# Editing a minibinder against a J domain-containing protein

The target is a J domain-containing protein from the Bacteroidota/Chlorobiota group.

Target sequence: MRYFSGISDINSLTLIYRRLAMLNHPDMGGNPEVMKRINIEYEELKSQLKGENKENSGYSINQEVFVNKSPARIIHIGEYIIIVQSTLTNRKAIFNKKSGICLSNPELKLSTKKHIRYAGR

Starting binder sequence: SNSTIYVFLRPDGEYVIYRIDENNKVIRIKVSKEQFKELEEYYRKKGYRVEKYQGDDPDLDELIREIEESQ

Here is the predicted structure of the unmutated complex.
């Protein structure tokens, strides 16, 4: 990475990003193209670091989730996969964490929220 | 019948896992190298035996195609 070398945690990333953005912001006379590249690298590294520390970000063991509309609970949270168990059938399913799509059946999608009642519109 | 997963490293570099589910049916899972490493660790912690093979695994679509070509 050109702008974010040697960063290993989200807090350091955030502090350095704020400094780089302040120095390169177009309102402060900065080059907009440099700022765009800084934002791209920031989002990429932020995503990588969140992947390494995701055991407590957005998902929890035993959290209620849905495979399409069927209820399930999370039994494993990894860096690249999530494993759930149906509360109705006790069957287990493995999902691609990034896409939310089941590895053995692409018609099955993981959702962390119940259907919103107005979503049928 | 045992708690075993079968893993094929295909010639093209893909990983395929065969597992027996709770209903004694074979489940085939295509995975990336990163997903495989994570699943291997998960299954080993659960007490599964992991059997690894190099080479092609059975491919249902490929088998069907070969049958049709031999007609």
């Amino acid at each position: 990475m050109r702008y974010f070398s040697g960063i290993s945690d989200i807090n350091s990333l955030t502090l350095i990003y704020r400094r780089l953005a302040m120095l390169n912001h177009p309102d402060m006379g900065g080059n907009p193209e440099v700022m765009k590249r800084i934002n791209i690298e920031y989002e990429e590294l932020k995503s990588q670091l969140k992947g390494e520390n995701k055991e407590n970000s957005g998902y929890s063991i035993n959290q209620e989730v849905f495979v399409n509309k069927s209820p399930a609970r999370i039994i494993h949270i990894g860096e690249y996969i999530i494993i759930v168990q149906s509360t109705l059938t006790n069957r287990k399913a493995i999902f691609n964490k990034k896409s939310g799509i089941c590895l053995s059946n692409p018609e099955l999608k993981l959702s962390t929220k119940k259907h919103i009642r107005y979503a049928g519109r | 019948s045992n708690s075993t997963i079968y893993v094929f490293l295909r010639p093209d570099g893909e990983y395929v896992i065969y597992r027996i589910d709770e209903n004694n049916k074979v489940i085939r899972i295509k995975v990336s190298k990163e997903q495989f490493k994570e699943l291997e660790e998960y299954y080993r912690k659960k007490g599964y035996r992991v059997e690894k093979y190099q080479g092609d695994d059975p491919d249902l679509d490929e088998l069907i195609r070969e049958i049709e070509e031999s007609q």

All structures and binding effects described here are computed, not measured.

## The binder's first helix and third strand

The first design puts leucine in place of Tyr42, in the binder's first helix. The starting binder, our initial incumbent, cannot be placed reliably on the target, so the tyrosine has no assignable partners. In the prediction, the edit appears detrimental to binding. The variant is likewise unplaced, leaving no contacts to explain the decline.

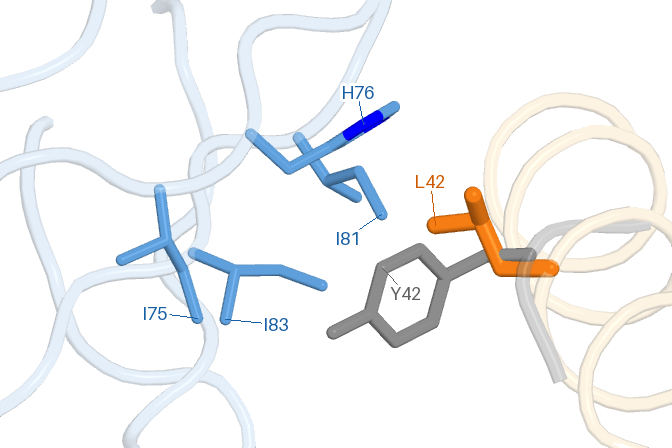
Leucine in place of Tyr42, with the old side chain gray, the new one orange and the target's Ile75, His76, Ile81 and Ile83 blue. The close-ups each come from a single predicted structure, whose polar contacts are dashed; the discussion ignores those that don't recur across predictions.

The next design has glycine in place of loop residue Glu22, lysine in place of Ile29 in the third strand and glutamate in place of helical Gln35, none with known partners. It would seem that these edits leave predicted affinity lower. No credible complex emerges to suggest why.

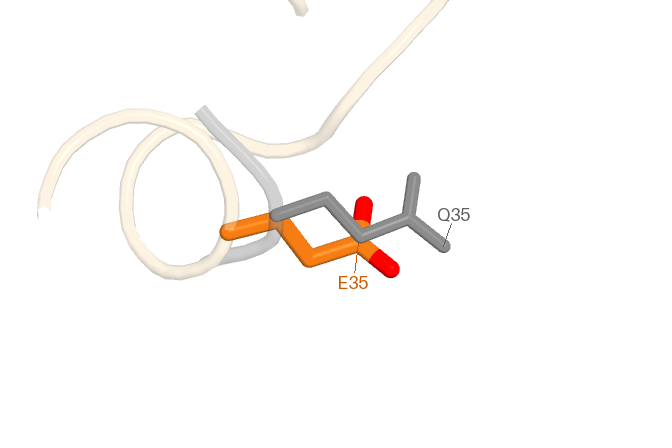
Glutamate in place of Gln35, with the old binder superposed on the new pose and no target residue near enough to draw.

Glutamine then stands in place of both Arg28 in the strand and Glu38 in the helix, two charged residues without established contacts. The modelled mutant looks like a step backward. Its position also remains uncertain, and the starting binder stays the incumbent.

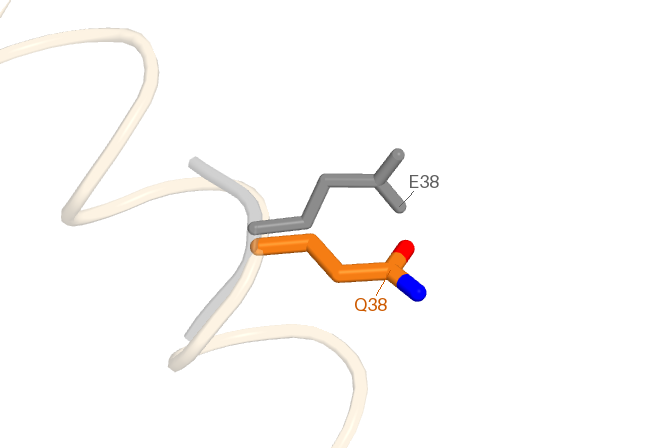
Glutamine in place of Glu38, with the old binder superposed on the new pose and no target residue within drawing range.

Methionine in place of the still unplaced Ile29 is tested alone. In silico, this edit should raise affinity greatly, and the design becomes the incumbent. The binder now docks convincingly, with Met29 resting against the target's Ile94, Leu103 and Ser104. A long, flexible, nonpolar side chain probably fits this largely hydrophobic patch better than the shorter, branched isoleucine.

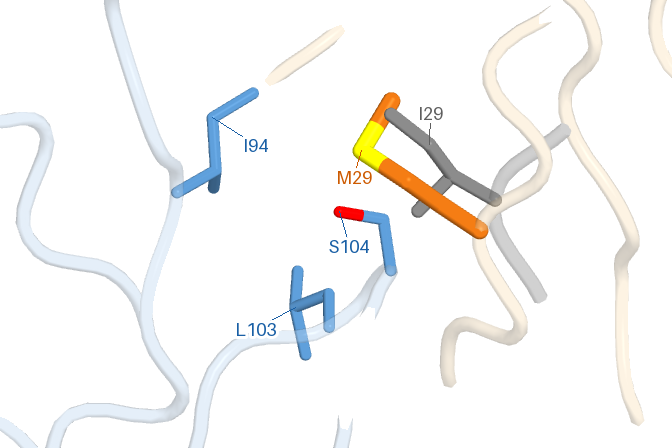
Methionine in place of Ile29, beside the target's Ile94, Leu103 and Ser104.

## Residues facing the target's Tyr80, Ile81 and Leu103

The following design carries histidine in place of Ile27, asparagine in place of Met29 and leucine in place of Glu34. Ile27 grazes the target's Ser104, Met29 covers the patch just described, and Glu34 lies against the target's Tyr80. The combination appears severely detrimental to predicted binding. Reliable docking is lost, plausibly because short, polar asparagine cannot replace methionine, although the other edits may contribute.

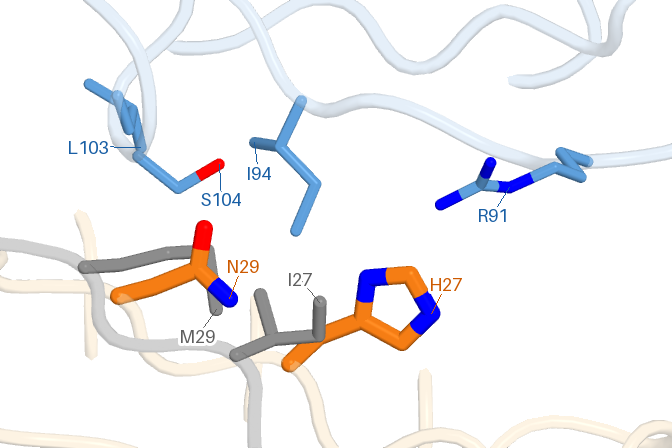
Asparagine in place of Met29 and histidine in place of Ile27, with the target's Arg91, Ile94, Leu103 and Ser104.

Next come glutamate in place of Arg28, isoleucine in place of Gln35 and glutamine in place of Tyr43. On the target, Arg28 brushes Leu103 and Ser104, Gln35 meets Tyr80 and Ile81, and Tyr43 leans on Ile94. It would seem that these edits leave computed affinity far lower. The complex becomes uncertain. Removing an aromatic ring from a hydrophobic partner is one possible cause.

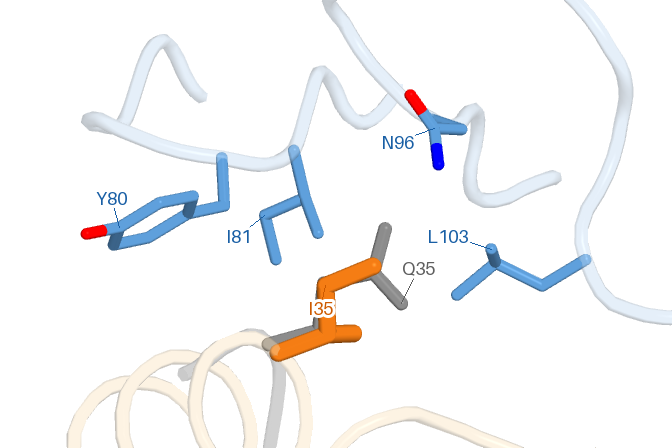
Isoleucine in place of Gln35, with the target's Tyr80, Ile81, Asn96 and Leu103.

Another design has isoleucine in place of Lys30, methionine in place of Gln35 and arginine in place of Tyr42. Lys30 only skims the target's Leu103, Gln35 adjoins its Tyr80 and Ile81, and Tyr42 lies on its His76 and Ile83. The predicted result looks like a large step backward, with no dependable binding geometry. Charged arginine may be a poor substitute for a ring beside isoleucine, but its effect is not isolated.

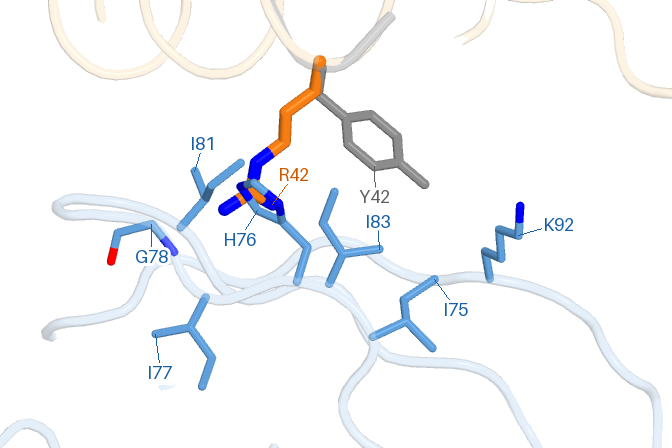
Arginine in place of Tyr42, superposed on the earlier pose near target residues including His76, Ile81 and Ile83.

Tyrosine in place of Glu34 and lysine in place of Gln35 alter two neighbors that both touch the target's Tyr80. In silico, the pair should lower affinity sharply. Neither new residue can be confidently located on the target. Added bulk or the shift toward positive charge could be responsible.

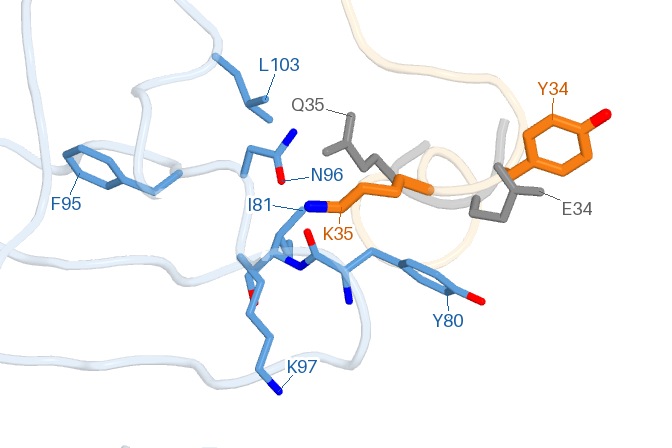
Tyrosine in place of Glu34 and lysine in place of Gln35, superposed on the earlier pose near target residues including Tyr80, Ile81 and Lys97.

## The helix along the target's His76 and Ile83

Glutamine in place of Glu34, beside the target's Tyr80, is paired with valine in place of Tyr42, beside its His76 and Ile83. In the model, this pairing appears strongly detrimental to binding, and the docking is no longer trustworthy. Because glutamine preserves glutamate's shape, suspicion falls more on the small valine, though the lost charge could also matter.

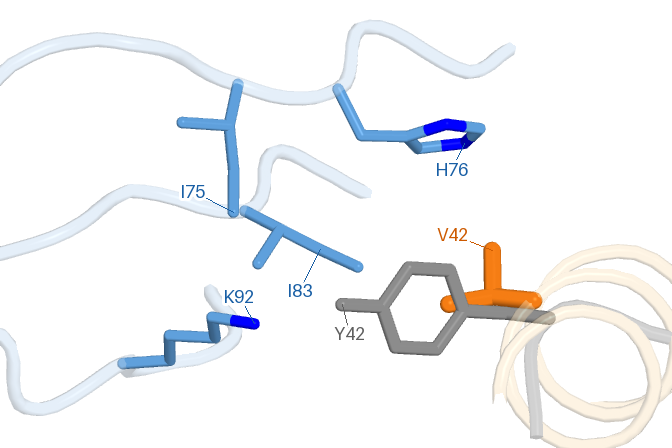
Valine in place of Tyr42, with the target's Ile75, His76, Ile83 and Lys92.

The helix next receives glutamate in place of Gln35, isoleucine in place of Leu39 and proline in place of Tyr42. Leu39 sits against the target's Ile81 and Ile94, between the contacts made by the other two. It would seem that the edits leave predicted affinity much lower. No stable placement is found. Proline both removes the ring and tends to disrupt helices, which may be explanation enough.

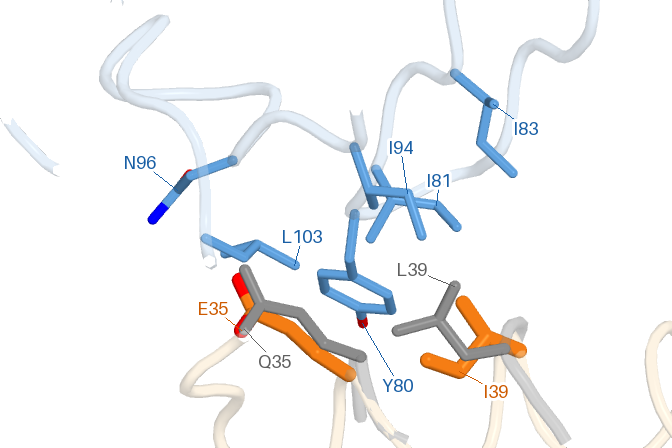
Isoleucine in place of Leu39 and glutamate in place of Gln35, superposed on the earlier pose near target residues including Tyr80, Ile81 and Ile94.

## The interface and its margins

Lysine in place of Arg28 accompanies methionine in place of helical Phe36. The arginine lightly touches the target's Leu103 and Ser104, while the phenylalanine has no persistent partner. The modelled mutant looks like an improvement and becomes the incumbent. Both new residues behave like their predecessors, but the binder's Gln35 gains a hydrogen bond to the backbone of the target's Tyr80. The benefit may therefore be an indirect adjustment of the fit.

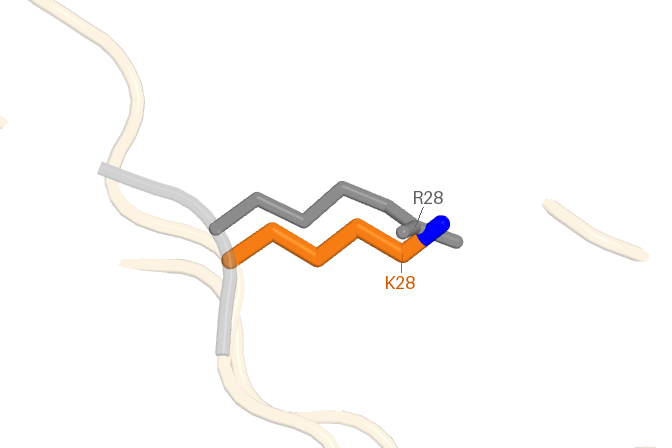
Lysine in place of Arg28, with no target residue close enough to draw.

Isoleucine in place of Gln35 now returns as a lone edit, replacing a residue that makes that hydrogen bond and contacts the target's Tyr80 and Ile81. In silico, it should lower affinity. Isoleucine keeps both packing partners and adds the target's Leu103, but its side chain cannot form hydrogen bonds. The extra nonpolar contact apparently does not compensate for losing the amide.

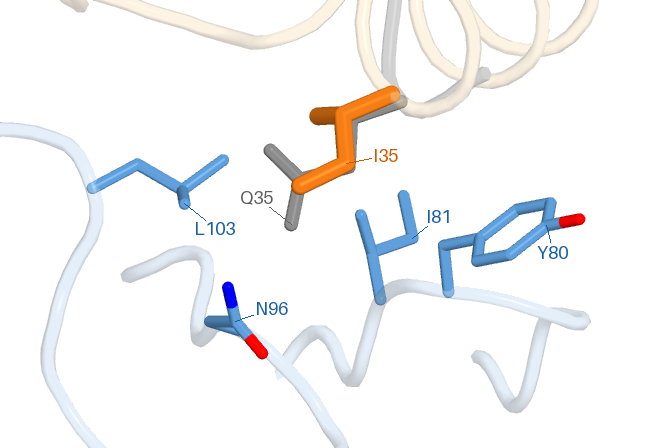
Isoleucine in place of Gln35, among the target's Tyr80, Ile81, Asn96 and Leu103.

The next design alters residues without steady target contacts: leucine in place of Arg19 in the second strand, glutamate in place of Lys25 in the third, and arginine in place of Glu41 in the helix. The set appears beneficial to predicted binding and is carried forward. Glu25 forms a salt bridge with the target's Arg91, Leu19 grazes its Ile94, and Arg41 remains unengaged.

The helix contacts also shift. The binder's Gln35 trades its packing and hydrogen bond at Tyr80 for contact with Leu103, so that bond is evidently dispensable. The binder's Glu38 exchanges a hydrogen bond to the Ile81 backbone for one to His76. Charge pairing is an attractive explanation for the gain, but no edit can be credited alone.

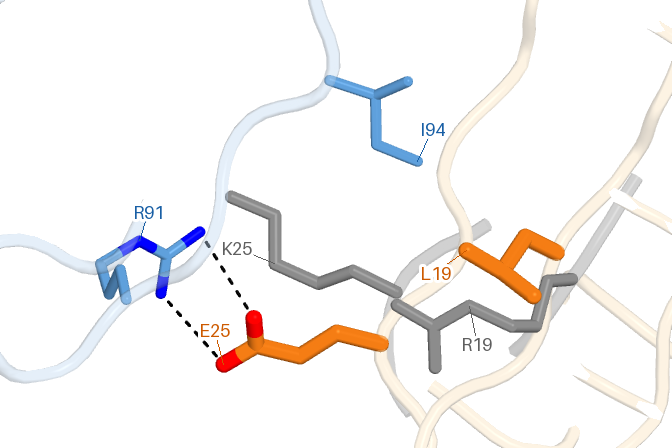
Glutamate in place of Lys25 and leucine in place of Arg19, with the old binder superposed on the new pose beside the target's Arg91 and Ile94.

Leucine in place of Glu34, arginine in place of Leu39 and methionine in place of Tyr42 revisit the helix. The original residues touch the target's Tyr80, its Ile81 and Ile94, and its His76 and Ile83, respectively. It would seem that the edits leave computed affinity far lower. The binder loses its defined position, perhaps because arginine brings a charge between two target isoleucines.

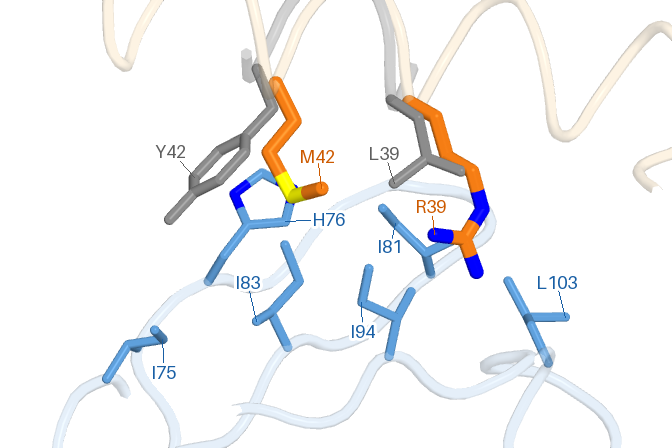
Methionine in place of Tyr42 and arginine in place of Leu39, superposed on the earlier pose near target residues including His76, Ile81, Ile83 and Ile94.

In the strands, valine in place of Ile17 joins threonine in place of Ile27. Ile17 has no lasting target contact, and Ile27 just reaches the target's Ser104. As predicted by the calculation, the mutant looks like an improvement, and it takes over as incumbent. Both smaller residues keep the same relationship to the target, so the contacts do not explain the gain.

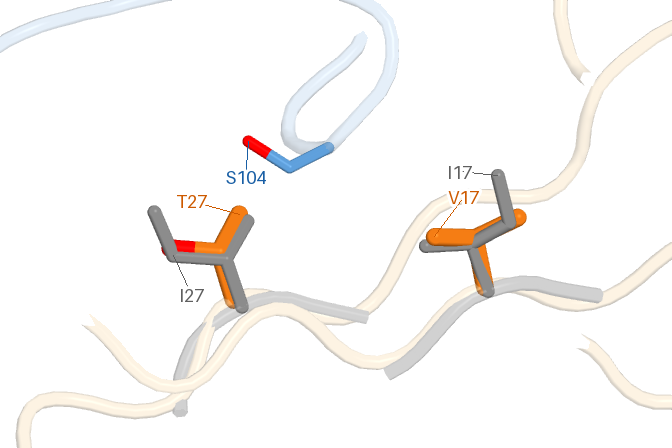
Threonine in place of Ile27 and valine in place of Ile17, with the target's Ser104.

Arginine in place of Tyr42 and alanine in place of Tyr43 replace the rings resting on the target's His76, Ile83 and Ile94. In silico, these edits should lower affinity drastically. The complex can no longer be modelled with confidence, consistent with the loss of a broad packing surface.

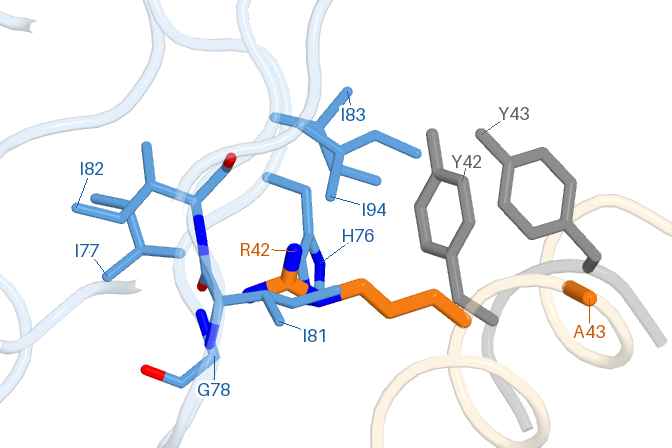
Arginine in place of Tyr42 and alanine in place of Tyr43, superposed on the earlier pose near target residues including His76, Ile83 and Ile94.

Isoleucine in place of Thr27, which brushes the target's Ser104, is combined with glutamine in place of Lys46 and lysine in place of Pro58. The latter positions, in the first and second helices, lack steady partners. The combination appears inconsequential for predicted binding, and the incumbent stays. Contacts at all three sites are unchanged, which suggests that threonine is not essential at position 27.

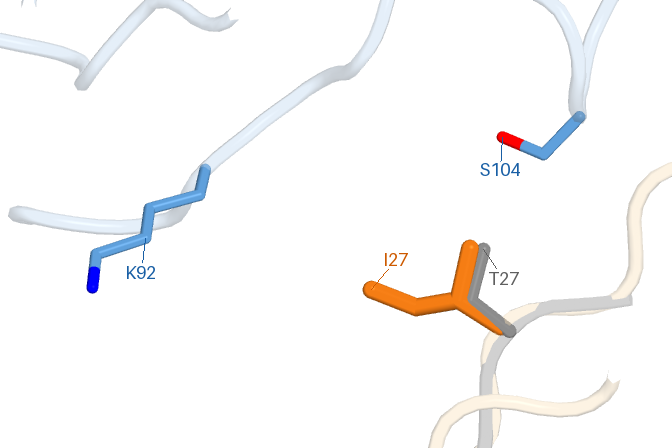
Isoleucine in place of Thr27, with the target's Lys92 and Ser104.

## The assembled interface

The best design retains Val17, Leu19, Glu25, Thr27, Lys28, Met29, Met36 and Arg41. It is predicted to bind far better than the start, with a confidently modelled interface.

Its sequence is: SNSTIYVFLRPDGEYVVYLIDENNEVTKMKVSKEQMKELERYYRKKGYRVEKYQGDDPDLDELIREIEESQ

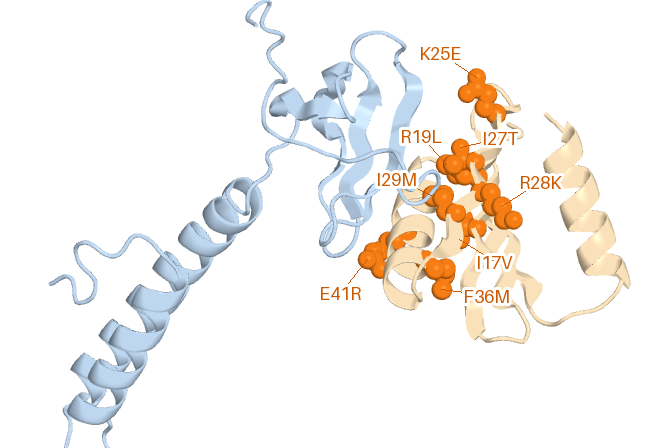
The final complex, with the target pale blue, the binder pale orange and side chains that differ from the start as orange spheres.

The predictions favor a binder that covers the target's hydrophobic strand residues and pairs with the polar groups around them. The clearest preference is for flexible, nonpolar methionine at binder position 29, against the target's Ile94, Leu103 and Ser104. In the helix, they favor keeping Leu39 against the target's Ile81 and Ile94, aromatic Tyr42 against its His76 and Ile83, and Tyr43 against its Ile94.

Around this core, the favored side chains are polar. The binder's Glu34 and Gln35 both lie against the target's Tyr80 in the final model, with Gln35 also reaching Ile81 and Leu103. The binder's Glu38 hydrogen-bonds to the target's His76 and to the backbone of Gly78, Glu79 and Tyr80, while acidic Glu25 complements the target's Arg91.

The predictions disfavor isoleucine at position 35, short polar or charged residues at 29, charge at 39, and loss of either ring at 42 and 43. Most of these cautions rest on combined edits, so they apply more firmly to the contact surface as a whole than to any one position.